Fitting an antibody Fv to a Terasakiella HPt domain

The target, from an HPt domain-containing protein of Terasakiella: MTDQSEMLEKLKLLRERFTQRLKDTHTEISTWSGNSHITALIEICHKLAGTAGTYGYGELSVEMKTLELQLIDIKDQDLTDEQALTLYKKAEETIKNALK

The starting binder, an antibody Fv: VH: QVQLVQSGAEVKKPGASVKVSCKGSGYNFTSHKIHWVRQAPGQRLEWIGEINPKSGKPRYNQKFKGRVTLTVDISASTAYMELSSLRSEDTAVYYCARLSGFVPDDDIWGQGTLVTVSS VL: DVVMTQSPLSLPVTPGEPASISCRSSQSLSSRQLLSTLNWYLQKPGQSPQLLIYGVSDRFSGVPDRFSGSGSGTDFTLKISRVEAEDVGVYYCMQSNLRGVTFGQGTKVEIK

A model of the two together, with the target as the first chain:
Amino acid sequence: MTDQSEMLEKLKLLRERFTQRLKDTHTEISTWSGNSHITALIEICHKLAGTAGTYGYGELSVEMKTLELQLIDIKDQDLTDEQALTLYKKAEETIKNALK
Amino acid sequence: QVQLVQSGAEVKKPGASVKVSCKGSGYNFTSHKIHWVRQAPGQRLEWIGEINPKSGKPRYNQKFKGRVTLTVDISASTAYMELSSLRSEDTAVYYCARLSGFVPDDDIWGQGTLVTVSS
Amino acid sequence: DVVMTQSPLSLPVTPGEPASISCRSSQSLSSRQLLSTLNWYLQKPGQSPQLLIYGVSDRFSGVPDRFSGSGSGTDFTLKISRVEAEDVGVYYCMQSNLRGVTFGQGTKVEIK
Repeated sequence: MTDQSEMLEKLKLLRERFTQRLKDTHTEISTWSGNSHITALIEICHKLAGTAGTYGYGELSVEMKTLELQLIDIKDQDLTDEQALTLYKKAEETIKNALK
Repeated sequence: QVQLVQSGAEVKKPGASVKVSCKGSGYNFTSHKIHWVRQAPGQRLEWIGEINPKSGKPRYNQKFKGRVTLTVDISASTAYMELSSLRSEDTAVYYCARLSGFVPDDDIWGQGTLVTVSS
Repeated sequence: DVVMTQSPLSLPVTPGEPASISCRSSQSLSSRQLLSTLNWYLQKPGQSPQLLIYGVSDRFSGVPDRFSGSGSGTDFTLKISRVEAEDVGVYYCMQSNLRGVTFGQGTKVEIK
């Protein structure tokens, strides 16, 4: 058994843990209401954009970077609660689609 | 049923002011911005501005800044547009609306209020 | 300011035939500094405008599937696959961004 074989098994385990983190993140966002979670959502998108590709979620990484940049552009706008909820749901759907 | 119901038609002389009301029903009034749009006879739709009912903060088309004031009365679920120093070219149908913008929203328009400015 | 330019401004149609309306923006609507989207409205005679398409290509609730939107950047198109008599009226494109909302000139669709 080669060192490369052992590394691939370790990466598989790390990917499974990352997949569980995605599920937990989806659940967290699904509880959000009001307009106070935009900064937290930016941080989530930033972290996923930087890490998801490492674990085989390359499309999610690109989508999260796009959403991060859009959220940064609007974080100082006078958002209604419904506008914020729409943005939370966009992030939820993006994560859900990656888990399929 | 979600509705926006506007006040009735107005006839004004040049130099006067007009205040149009827009009453929202069937939804949480503070959850959605109210936009104001006008249409002069034979002309395109023209955005006047918007107001966030929760904060009371308006945003205006620069063309109208200085003559238009957008306000809300949350307790009455009603938005107001006041246009001052009226001129004949202000003759138009004035709409209030919830618009689907860069952030998606329901699209709901009031029935329109004709404002006629004539000497 | 973003300027929206429609063509044609007048579109006589025969029922059952396709129709196509173009809308061009003076600035790209995909700029991240000016988050922008594009909508299409129909204003039937004597009525308030009604939303047909939002977000370039998404049909609003209750809008028949003969209406479709497409485009990106500065060039956008509304298509009606088979025009019906009830489709007459003035069609407007609209953009929304962080600075405000602007409409095109309108395209009058009428039965010839």

Numbering is sequential along each chain shown. Nothing here is measured: every structure and every outcome is a computed prediction.

The site combines a loop with neighboring helices. In the target's loop, D78 hydrogen-bonds to heavy-chain N52 and S55 and, through its backbone, to heavy-chain K33. Nearby, target D81 forms a salt bridge with heavy-chain K54. Heavy-chain V103 rests against target Q83 and T86, and light-chain L98 against target I74 and Q77. Each candidate is built from, and compared with, the best design so far, called the parent sequence.

What heavy-chain N52→H/P104→Q is predicted to do, basically, is reduce binding. It replaces an amide that bonds to target D78 and a CDR-H3 proline with no stable target contact. No reliable pose emerges, and either mutation could be responsible.

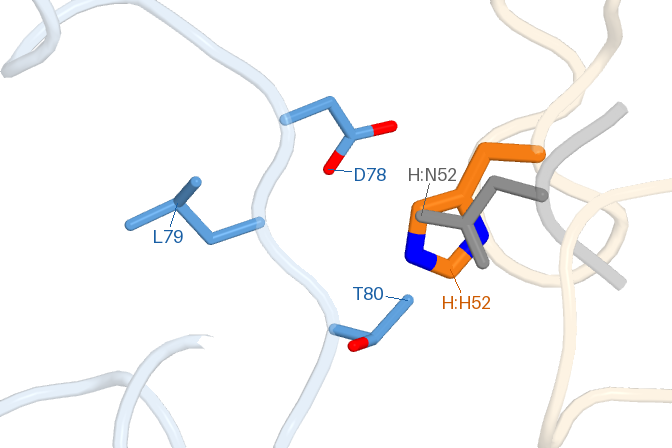
Heavy-chain N52→H, with the old side chain in gray, the new one in orange and target D78, L79 and T80 in blue. Dashes in these pictures mark polar contacts in a single prediction; the text counts only contacts that most of the models share.

If heavy-chain S31→N/K33→Y were made, binding would probably be compromised. In CDR-H1, the serine only grazes target T80 and E82, while the lysine bonds to the D78 backbone and leans on T80. An aromatic ring may fit poorly there, but the modelled complex is too uncertain to tell.

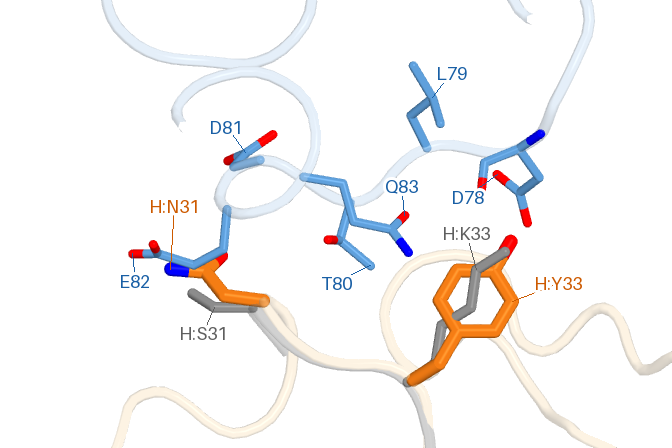
Heavy-chain S31→N/K33→Y laid onto the parent's pose, beside target D78 through Q83.

Heavy-chain K33→R/light-chain Q33→Y likely makes a poorer binder than the parent sequence. Arginine keeps the positive charge by the target loop but adds bulk, and the light-chain glutamine has no lasting contact to lose. Without a dependable pose, crowding is only a guess.

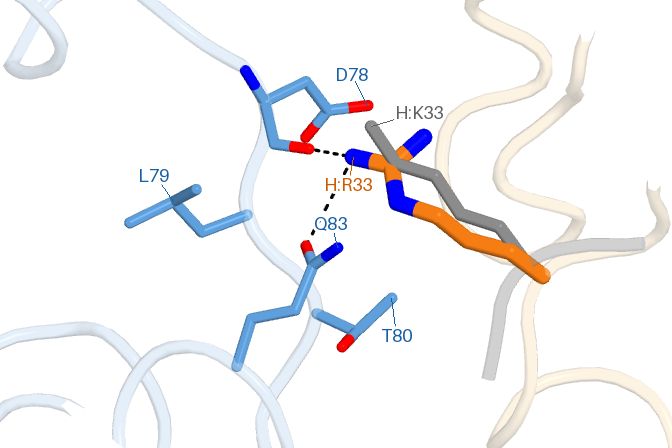
Heavy-chain K33→R beside target D78, L79, T80 and Q83.

Following heavy-chain S55→N/V103→S, the Fv is predicted to bind about as strongly as before. Asparagine preserves the hydrogen bond to target D78, while serine gives up valine's packing. New contacts may compensate: heavy-chain S31 bonds backbone to backbone with target E82, and light-chain L34 meets target L67. Heavy-chain D106, however, lands near the like-charged target E82. Ties, like losses, are not carried forward.

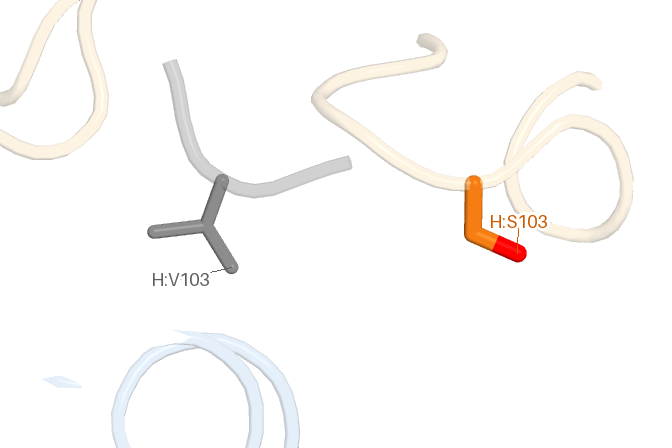
Heavy-chain V103→S, with the parent laid onto the new pose.

Carrying heavy-chain S100→Q/light-chain Q33→Y, the candidate probably binds no differently from the parent sequence. Neither position engages the target consistently, before or after.

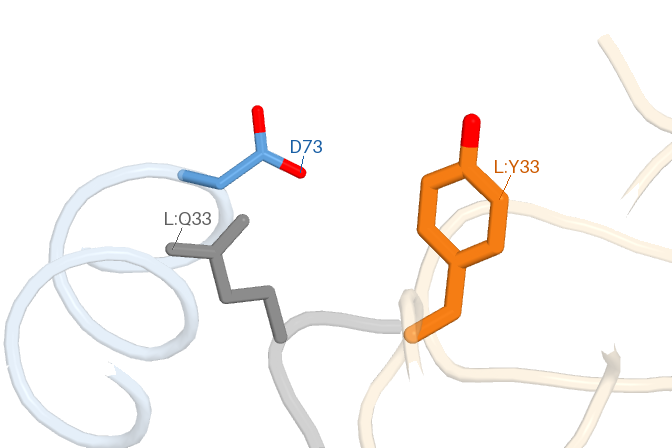
Light-chain Q33→Y near target D73, with the parent laid onto the new pose.

The binder with light-chain L98→T is a comparable predicted hit. The smaller CDR-L3 side chain keeps target Q77 but loses I74, while heavy-chain K33 picks up target Q83, perhaps evening the trade.

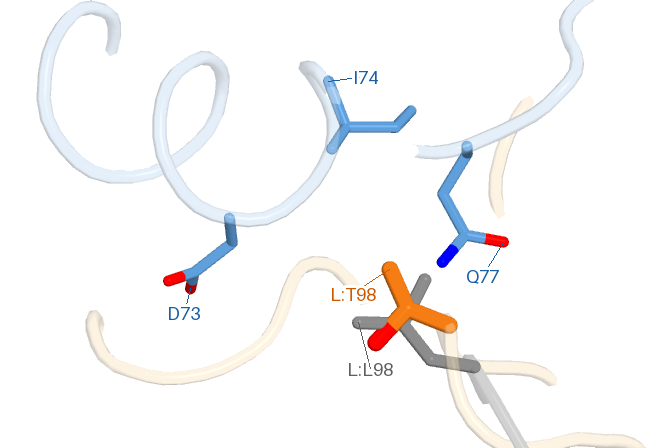
Light-chain L98→T beside target D73, I74 and Q77.

What light-chain L98→H does is leave predicted binding as it was. Leucine's packing against target I74 and Q77 gives way to a hydrogen bond from the histidine's backbone to Q77. This position apparently tolerates some polarity.

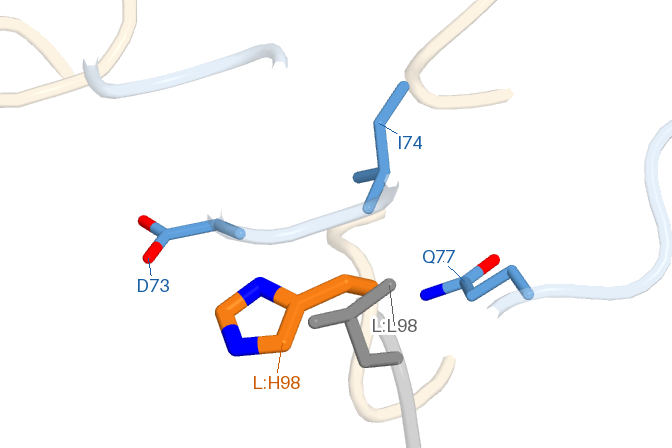
Light-chain L98→H beside target D73, I74 and Q77.

If heavy-chain K54→V/light-chain L98→Y were introduced, binding would probably suffer. Valine cannot form the salt bridge to target D81, and tyrosine needs more room than leucine beside target I74 and Q77. The candidate has no trustworthy pose, and the two effects cannot be separated.

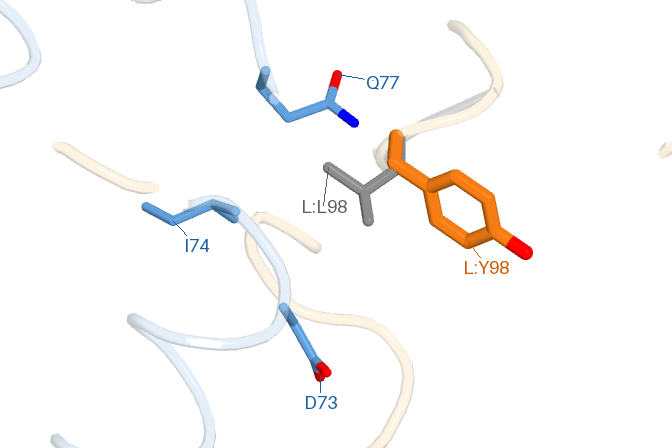
Light-chain L98→Y laid onto the parent's pose, beside target D73, I74 and Q77.

Heavy-chain S31→K/S55→R leaves the binder likely on par with the parent sequence, though docked differently. The lysine bonds to the backbones of target D76 and D78 and lies against D78. The arginine gives up serine's bond to D78 and merely brushes target I72 and D73, so gain and loss may cancel.

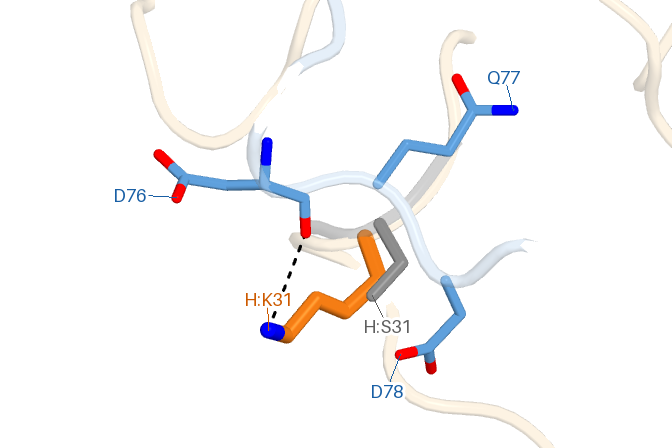
Heavy-chain S31→K near target D76, Q77 and D78, with the parent laid onto the new pose.

Following heavy-chain N52→K/V103→L, modelled binding is about as strong as before, and the pose again changes. Lysine trades asparagine's bond to target D78 for a salt bridge with D73. Leucine settles against target I74 and L87 instead of Q83 and T86, a sensible hydrophobic match that comes with no overall gain.

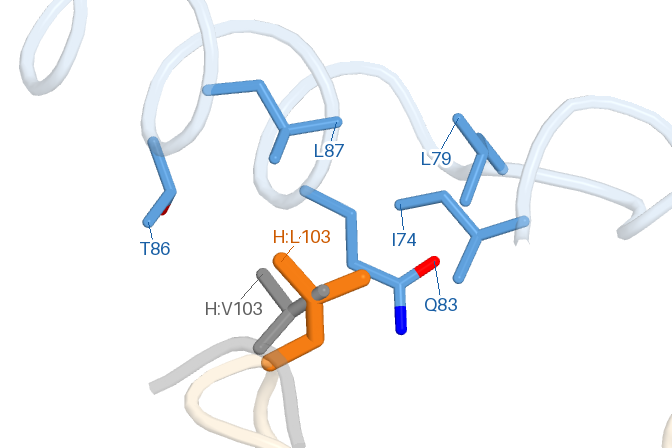
Heavy-chain V103→L among target I74, L79, Q83, T86 and L87.

Carrying heavy-chain S31→D/R59→S, the Fv is probably much the same binder. The old residues only skim the target, at T80 and E82 and at Q77 respectively, and the new ones hold no steady contact. Elsewhere, light-chain R99 gains a bond to the target D73 backbone, while heavy-chain V103 slips off target T86.

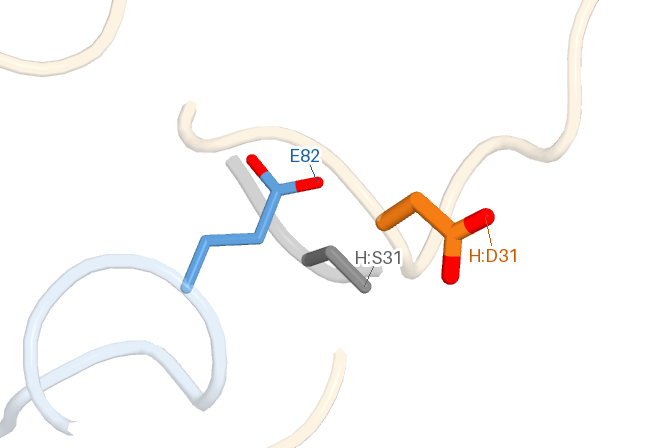
Heavy-chain S31→D near target E82.

The candidate with heavy-chain S55→G/V103→I is a weaker predicted hit. Glycine removes the side chain that bonds to target D78 and may loosen CDR-H2, while isoleucine adds bulk by target Q83 and T86. Either could matter, but no clear pose is available to check.

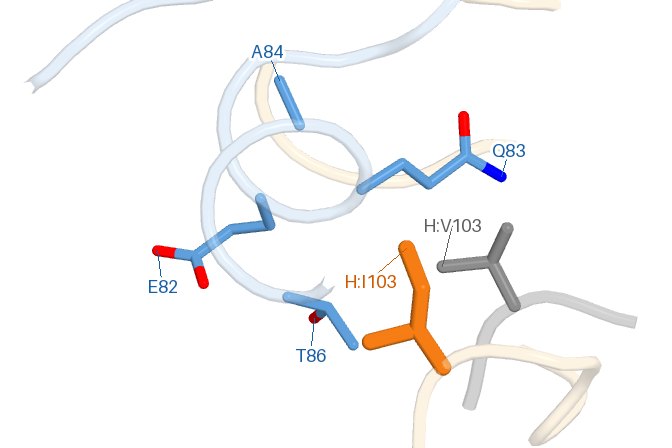
Heavy-chain V103→I laid onto the parent's pose, beside target E82, Q83, A84 and T86.

What heavy-chain H32→N/D106→N does is boost predicted binding, making this the new parent sequence. Heavy-chain N32 nestles against target E82, which histidine only grazed. Heavy-chain S31 gains a backbone bond to E82, heavy-chain N52 reaches target T80, and light-chain L34 meets target L71. In exchange, heavy-chain K33 loses its bond to target D78, and heavy-chain V103 leaves Q83. Heavy-chain N106 has no stable contact here, but removing a negative charge near an acidic surface plausibly helps. Neither mutation can claim the gain alone.

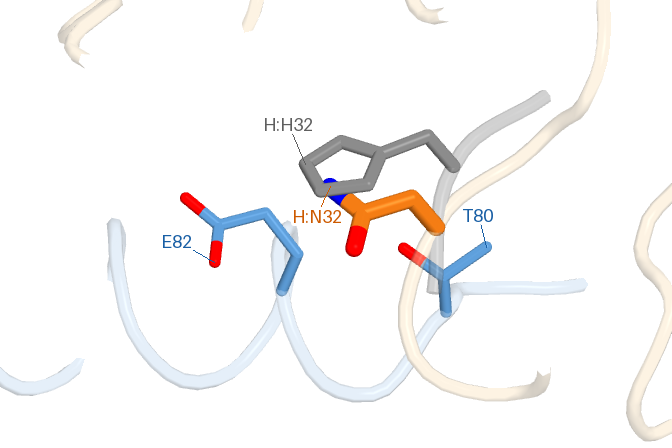
Heavy-chain H32→N beside target T80 and E82.

If light-chain S31→N were added, binding would probably be untouched. This CDR-L1 serine scarcely reaches target Q70, and asparagine finds no regular partner.

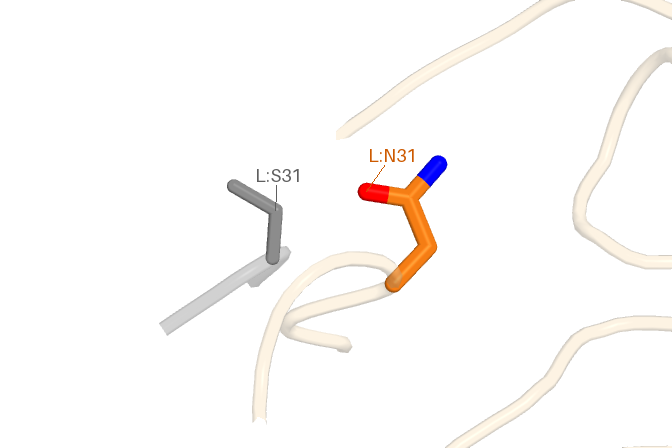
Light-chain S31→N, with the parent laid onto the new pose.

Heavy-chain S31→R/F102→E likely gives a better binder than the parent sequence, and both mutations are kept. Arginine retains the backbone bond with target E82, adds one from its own backbone to T80, and lies against E82, where its positive charge should be welcome. Glutamate rests on target T86 just as phenylalanine does. The contacts point toward the arginine, but it is not tested alone.

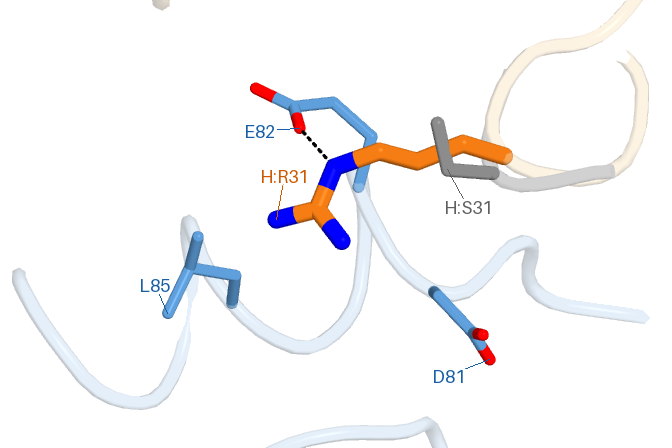
Heavy-chain S31→R beside target D81, E82 and L85.

Following heavy-chain K33→A, the Fv is predicted to bind more strongly, and the mutation is kept. By now the lysine only leans on target T80, which alanine hardly reaches. The gains appear in CDR-H2: heavy-chain N52 bonds to the target L79 backbone, and heavy-chain K54 to target N35. A small side chain may let that loop settle, which would fit the earlier setbacks with tyrosine and arginine, although both came paired with other mutations.

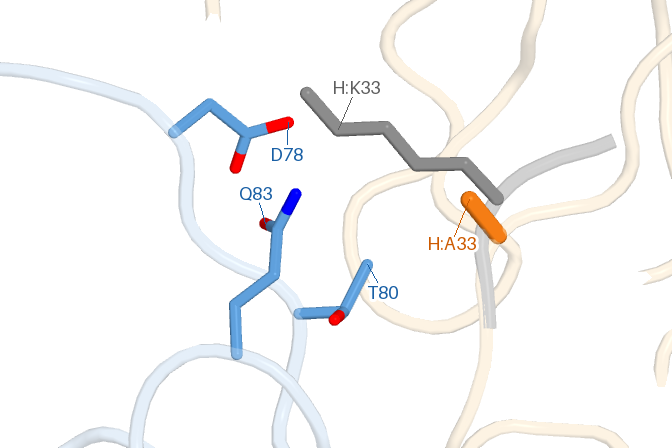
Heavy-chain K33→A beside target D78, T80 and Q83.

This candidate is the best overall, and its predicted binding is far better than the starting design's. It carries heavy-chain S31→R/H32→N/K33→A/F102→E/D106→N: VH: QVQLVQSGAEVKKPGASVKVSCKGSGYNFTRNAIHWVRQAPGQRLEWIGEINPKSGKPRYNQKFKGRVTLTVDISASTAYMELSSLRSEDTAVYYCARLSGEVPDNDIWGQGTLVTVSS VL: DVVMTQSPLSLPVTPGEPASISCRSSQSLSSRQLLSTLNWYLQKPGQSPQLLIYGVSDRFSGVPDRFSGSGSGTDFTLKISRVEAEDVGVYYCMQSNLRGVTFGQGTKVEIK

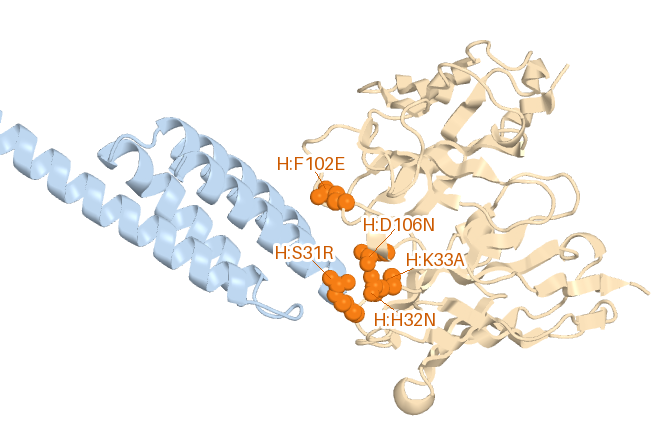
The final complex, with the target in pale blue, the binder in pale orange and the mutated side chains as orange spheres.

The predictions favor a polar heavy chain facing the target's acidic stretch. Target D78 is served by compact hydrogen-bonding residues, heavy-chain N52 and S55, with heavy-chain K57 alongside. Target D81 pairs with the positive heavy-chain K54. Around target E82, the favored set is an arginine and two neutral amides: heavy-chain R31, N32 and N106, the last of which hydrogen-bonds to it in the final model.

The light chain supplies the hydrophobic side. Light-chain L34 covers target L67, L71, I74 and L87, light-chain L35 meets target Q83, T86 and L87, and the more tolerant light-chain L98 sits against target I74, Q77 and L79.

The predictions favor keeping those leucines, a small residue at heavy-chain 33, and no negative charge at heavy-chain 106. On the evidence of paired mutations, they discourage bulk at heavy-chain 33, tyrosine at light-chain 98, and removing the CDR-H2 partners of target D78 and D81 without new contacts to replace them.